A phenylalanine on a surface loop stood out among the aromatic and acidic residues of the site examined on mouse Binder of sperm protein homolog 2. All structures here were modeled, so every effect on binding is a prediction rather than a measurement.

Target sequence: ELISHLHPPEQEISTDSCVFPFVYADGFHYSCISLHSDYDWCSLDFQFQGRWRYCTAQDPPKCIFPFQFKQKLIKKCTKEGYILNRSWCSLTENYNQDGKWKQCSPNNF

Starting minibinder, 63 residues: QPLRVYTKAEILRLMYEAVRYLKRKGASRERRRQTLQYMRDYFESRGASPDALAALERIIEAQ

Computed backbone of the complex, before any changes:
């Protein structure tokens, strides 16, 4: 029932660039996705063939730094305020105003 | 890891790969043209050169 291995099972290939758009699960994707993953990732080929990497703050949708959060200017991925204790960033200059955000990579960038 | 800047050759390769994929999935001519137009607009937003965009438009017209 569960498609447990659409996402590559072993390792990301962190040294290669994402391909946009890429095809995965019969869809064209123009930004990083989290389908079947706890973190955003992208394909390294136009048609997903098991080569992928985790996305960072610099991959689309791109983090905006600095951003406002609770009257602070945050200049990098932060764990502040996130219940899952993972790092995140704003997709706009003022998170307080629109609440648009994404998780950063598992390595917190 | 700044956003990738595509060359004309890379854009054309991706466009042809998309055409092959869409034909293999049995997409209608109208759906192929709409999907490829979306891709062309995406590459325009990413700064594709005028000659690259003209080449993409010719591929779309040939569908």
């Amino acid at each position: 029932e569960l498609i447990s291995h659409l996402h590559p099972p072993e390792q990301e290939i962190s040294t290669d660039s994402c391909v946009f758009p890429f095809v995965y699960a019969d869809g064209f994707h123009y930004s990083c996705i989290s389908l079947h993953s706890d973190y955003d990732w992208c394909s390294l080929d136009f048609q997903f063939q098991g080569r992928w990497r985790y996305c960072t703050a610099q991959d689309p949708p791109k983090c905006i730094f600095p951003f406002q959060f609770k009257q602070k200017l945050i200049k990098k991925c932060t764990k502040e305020g996130y219940i899952l204790n993972r790092s995140w960033c704003s997709l706009t200059e003022n998170y307080n105003q629109d609440g648009k955000w994404k998780q950063c990579s598992p390595n917190n960038f | 890891q700044p956003l990738r800047v595509y060359t004309k050759a890379e854009i054309l390769r991706l466009m042809y790969e998309a055409v092959r994929y869409l034909k293999r999935k049995g997409a209608s001519r109208e759906r192929r043209r709409q999907t490829l137009q979306y891709m062309r607009d995406y590459f325009e937003s990413r700064g594709a050169s005028p000659d690259a965009l003209a080449a993409l438009e010719r591929i779309i017209e040939a569908q």

At the start, that residue, target Phe46, met Leu14, Glu17 and Ala18 of the binder's first helix. Target Phe28 touched both the first and second helices, and the second also covered target Phe20, Pro21 and Tyr30.

Variant L3P gave predicted affinity on a par with the start. In the binder's N-terminal loop, Leu3 had rested against target Pro60, whereas proline only grazed target Lys62. The leucine contact apparently mattered little, and the start remained the current lead.

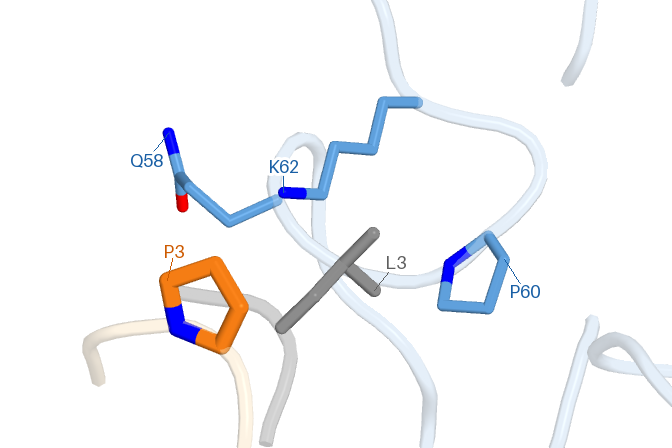
L3P near target Gln58, Pro60 and Lys62, with the old side chain gray, the new one orange and target residues blue. The close-ups each come from a single predicted structure, whose polar contacts are dashed; the text counts only contacts that most of the models share.

E17I/Y42F was predicted to be highly detrimental relative to the current lead. Binder Glu17 had touched target Phe46, and Tyr42, in the second helix, had covered target Phe20, Pro21 and Tyr30. The variant yielded no reliable bound model, and neither mutation could be singled out.

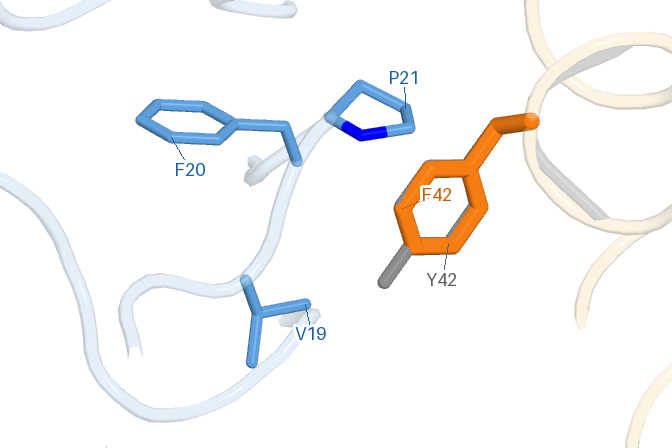
Y42F beside target Val19, Phe20 and Pro21, with the old binder overlaid on the new pose.

Applied to the current lead, Y6R/R46Q favored modeled binding and was carried forward. Binder Tyr6 had hydrogen-bonded to the backbone of target Phe20, while Arg6 made no lasting contact, nor did either residue at position 46 in the second helix. Binder Phe43 gained target Pro21, and binder Leu3 left target Pro60. These contacts did not readily explain the gain.

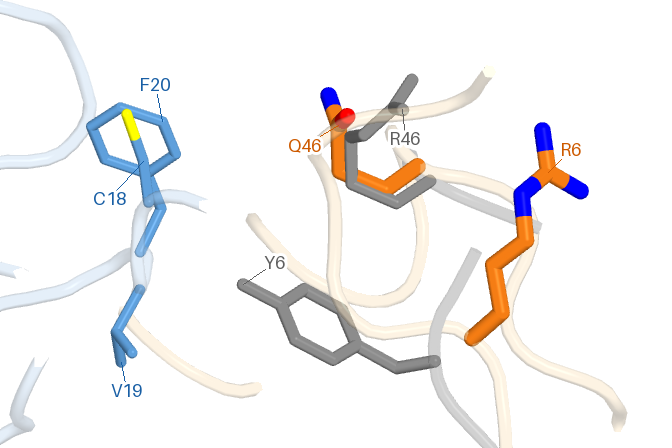
Y6R/R46Q with target Cys18, Val19 and Phe20.

Variant L3E/Y21L produced a large loss in predicted affinity. Binder Leu3 had no regular partner, but Tyr21, in the first helix, had lain against target Val23, Phe28 and Gln47 and hydrogen-bonded to target Asp26. The complex could not be modeled with confidence. Losing the ring, adding a negative charge to the loop, or both might have been responsible.

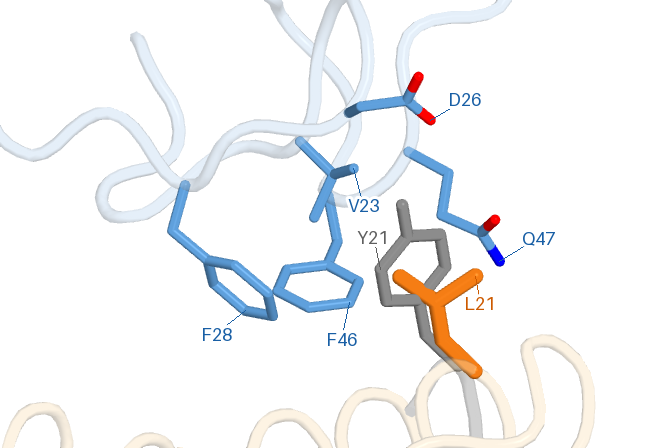
Y21L among target Val23, Asp26, Phe28, Phe46 and Gln47.

L3Q was predicted to be beneficial and became the current lead. Where leucine had been idle, binder Gln3 hydrogen-bonded to the backbone of target Cys18 and leaned on target Phe20. A neutral amide can pair with exposed backbone as leucine cannot, which plausibly helped tether the loop in this pose.

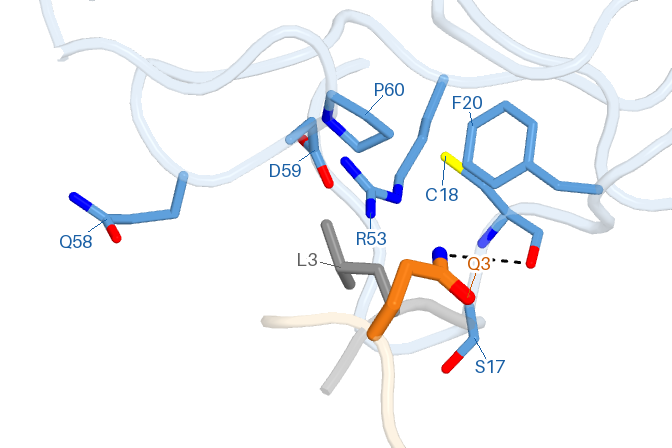
L3Q with nearby target residues including Ser17, Cys18, Phe20 and Arg53.

On the current lead, K25Y strongly disfavored computed binding. Lys25, in the binder's first helix, had formed a salt bridge with target Asp26, and with tyrosine no dependable pose emerged. The lost charge pair or the bulk of the ring may have unsettled this arrangement.

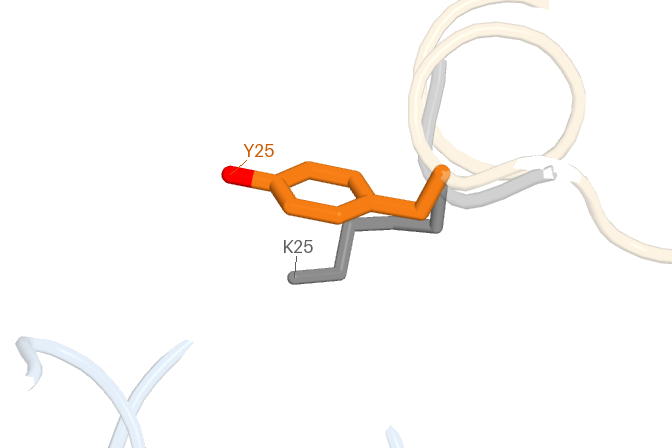
K25Y with the old binder overlaid on the new pose and no target residue close enough to draw.

Variant V5P/L14Q brought a large gain in predicted affinity and became the current lead. Binder Leu14 had touched only target Phe46. Gln14 fitted against target Val19 and Asp45, hydrogen-bonding to that aspartate and to the backbone of target Phe46. Binder position 5 held no persistent contact before or after.

The binder also shifted. Its Gln3 left target Cys18 and Phe20 for Arg53, and its Arg6 gave up a hydrogen bond it had by then formed to the target Cys18 backbone. Its Arg4 gained a main-chain hydrogen bond with target Thr15 and a salt bridge with target Asp16. Glutamine seemed to satisfy polar groups that leucine could not, but proline may have helped by stiffening the loop, so the credit belonged to the pair.

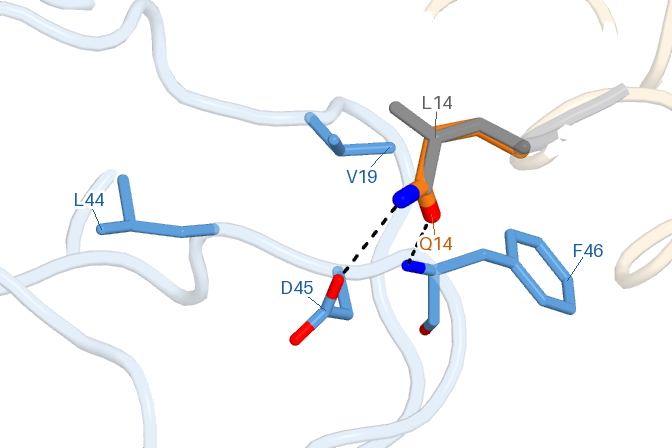
L14Q beside target Val19, Leu44, Asp45 and Phe46, with the old binder overlaid on the new pose.

Relative to the current lead, R4Y/Q14F was expected to be very harmful to binding. Binder Tyr4 traded the arginine's links for packing along target Ser17 through Phe20 and hydrogen bonds to that stretch of backbone. Binder Phe14 touched target Val19, Pro21 and Phe46 but lacked the glutamine's hydrogen bonds, and the pose moved. The new aromatic contacts apparently could not replace the polar ones lost.

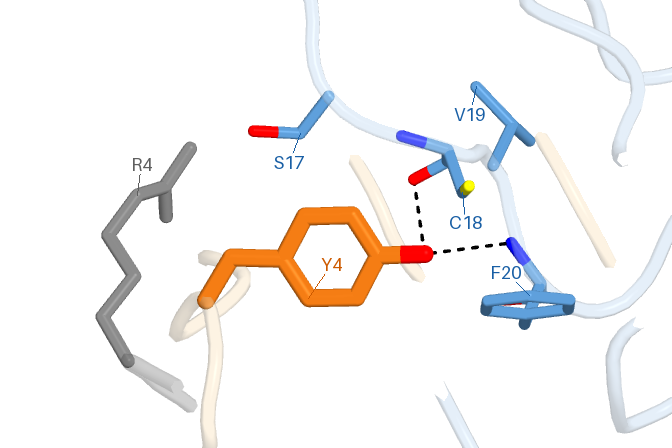
R4Y along target Ser17, Cys18, Val19 and Phe20, with the old binder overlaid on the new pose.

Applied to the current lead, A18V sharply disfavored modeled binding. Both alanine and valine at this first-helix position contacted target Phe46, but with valine, binder Leu22 lost target Phe28, and binder Met39 replaced Thr35 against target Pro21. The branched side chain was probably too bulky for the helix to sit as before.

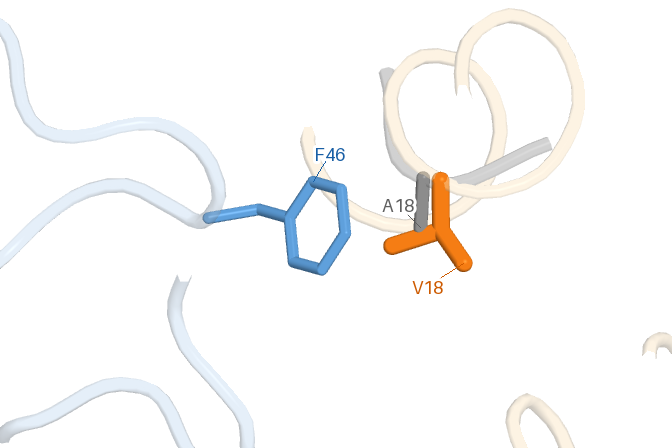
A18V against target Phe46.

Variant R6Y/Y21Q led to a steep drop in predicted affinity. In the current lead, binder Arg6 hydrogen-bonded to the backbones of target Ser17 and Leu44, while binder Tyr21 covered target Val23, Phe28, Phe46 and Gln47. No trustworthy pose was obtained. Glutamine may have suited that largely hydrophobic patch poorly, though its effect was not isolated.

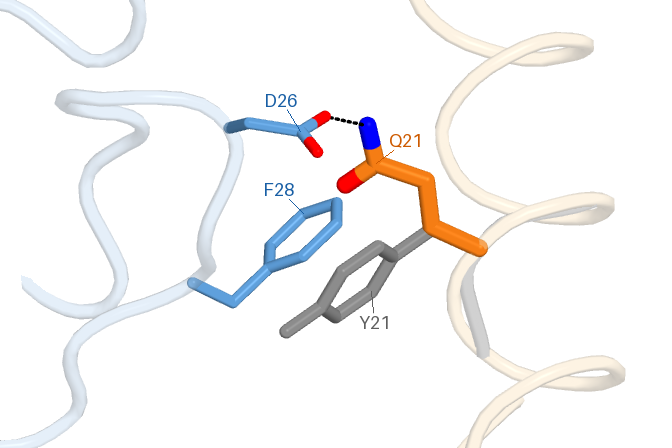
Y21Q near target Asp26 and Phe28, with the old binder overlaid on the new pose.

Y21V was predicted to be roughly neutral for binding and was not kept. Of the tyrosine's partners, valine retained only target Phe46, while binder Leu22 also reached that ring and binder Lys25 met target Phe28. A smaller hydrophobic residue seemed sufficient in this pose, perhaps because its neighbors filled in.

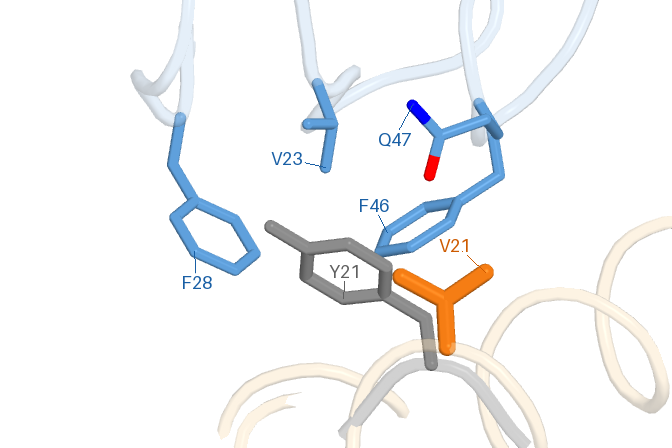
Y21V with target Val23, Phe28, Phe46 and Gln47.

Added to the current lead, Q3R/R4H was about binding-neutral in the model and was set aside. Binder Gln3 had touched target Thr15, Asp16 and Arg53, hydrogen-bonding to the last, whereas arginine kept only Thr15. Binder His4 lost both of Arg4's links, while binder Arg13 gained a salt bridge with target Asp45. Those loop contacts therefore looked replaceable.

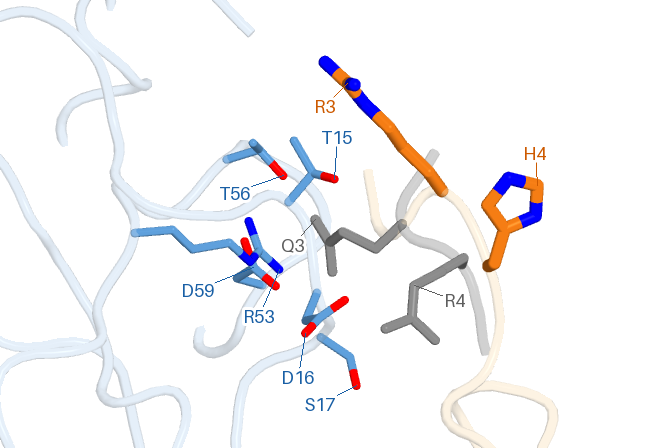
Q3R/R4H near target residues including Thr15, Asp16, Ser17 and Arg53.

Variant Q3L/Y21F left predicted affinity about level, and the current lead stood. Binder Phe21 kept all the tyrosine's partners, suggesting that the hydroxyl was dispensable. Binder Leu3 lay against target Thr15 and Ser17, without the hydrogen bond to target Arg53. Glutamine's earlier advantage there may have depended on the earlier pose.

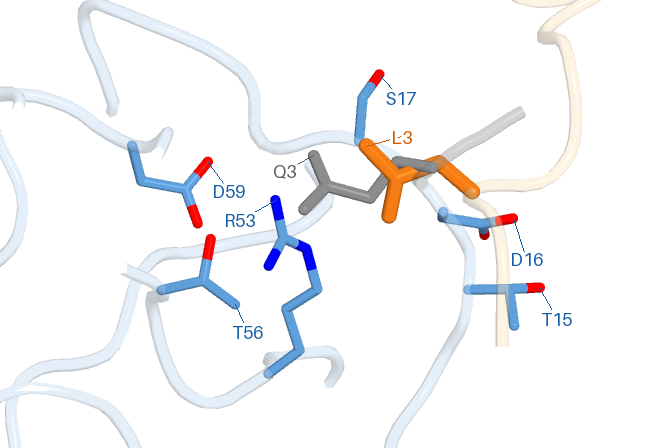
Q3L near target residues including Thr15, Asp16, Ser17 and Arg53.

T35M/M39F was computed to be strongly detrimental relative to the current lead. In the binder's second helix, Met35 kept the threonine's contact with target Pro21 and added target Phe28, while Phe39 sat on target Pro21 instead of Phe46. The binder's loop also rearranged, losing its links to target Asp16 and Leu44. The larger side chains may together have overfilled the interface.

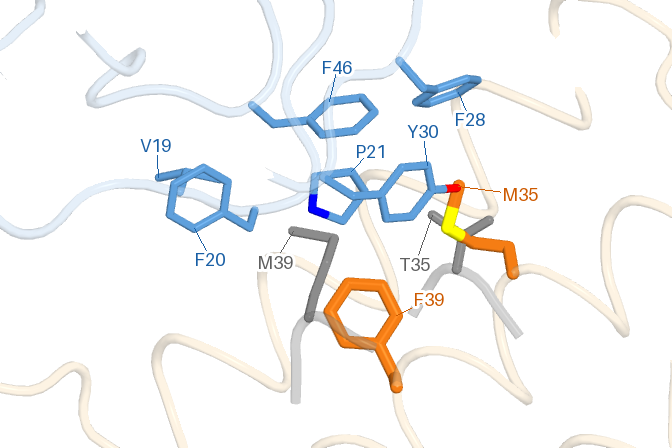
T35M/M39F facing target residues including Pro21, Phe28, Tyr30 and Phe46.

In the current lead, R4K/M39I heavily disfavored predicted binding. Binder Lys4 merely brushed target Thr15 and Ser17, lacking the arginine's salt bridge. Binder Ile39 kept the methionine's contact with target Phe46 and added target Pro21. Since losing Arg4 had been tolerated in Q3R/R4H, suspicion fell on the branched isoleucine, although it was never tested alone.

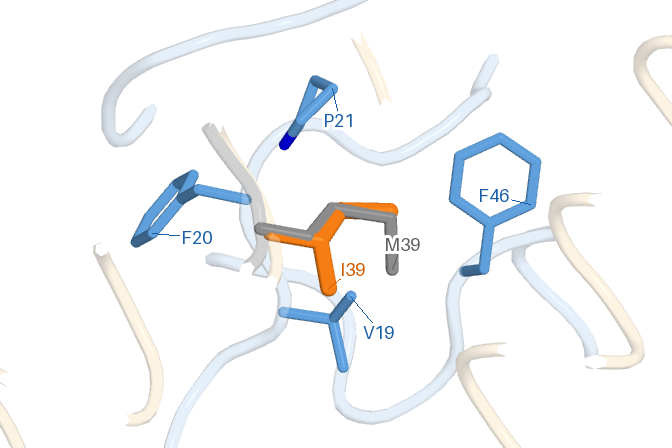
M39I with target Val19, Phe20, Pro21 and Phe46.

Variant R6F came out near parity in predicted affinity and was not retained. Binder Arg6 had hydrogen-bonded to the target backbone but sat close to the like-charged target Arg51. Phenylalanine instead rested on target Ser17 and Val19, and binder Arg13 paired with target Asp45. New contacts and reduced repulsion may have offset the lost hydrogen bonds.

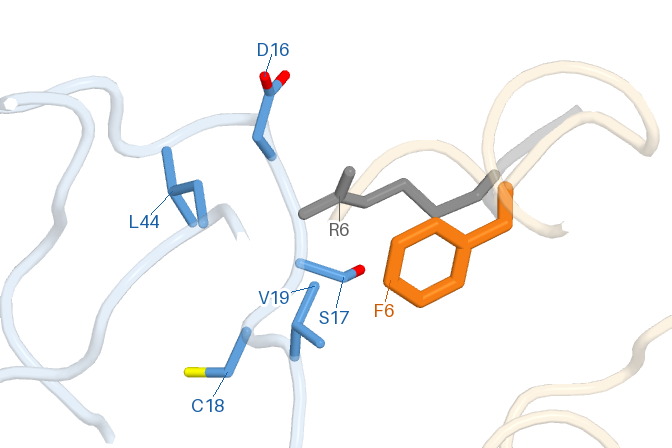
R6F beside target Asp16, Ser17, Cys18, Val19 and Leu44.

The best design overall carried L3Q/V5P/Y6R/L14Q/R46Q. Its interface was modeled with confidence, and it was predicted to bind far better than the start.

Final sequence: QPQRPRTKAEILRQMYEAVRYLKRKGASRERRRQTLQYMRDYFESQGASPDALAALERIIEAQ

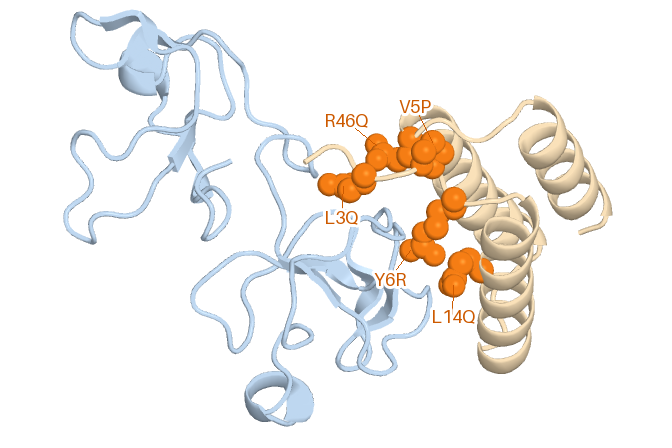
The whole final complex, with the target pale blue, the binder pale orange and side chains that differ from the start as orange spheres.

The predictions favored a binder whose helices fitted closely over target Phe20, Pro21, Phe28, Tyr30 and Phe46, with a polar partner for target Asp45 and the Phe46 backbone. On the binder, that meant glutamine at 14, introduced together with proline at 5, and a small alanine at 18. Position 21 accepted tyrosine, phenylalanine or valine in the final pose. Binder Leu22, Thr35, Tyr38, Met39 and Tyr42 completed the packing, though none was varied alone. The binder's loop was more permissive, with Gln3, Arg4 and Arg6 making polar contacts that some substitutions could replace.

The clearest changes to avoid in the binder were valine at 18 and, at least in the earlier pose, tyrosine in place of Lys25. Paired mutations also argued, less directly, against an aromatic ring at 14, leucine or glutamine at 21, the E17I/Y42F combination, and bulkier or newly branched side chains at 35 and 39.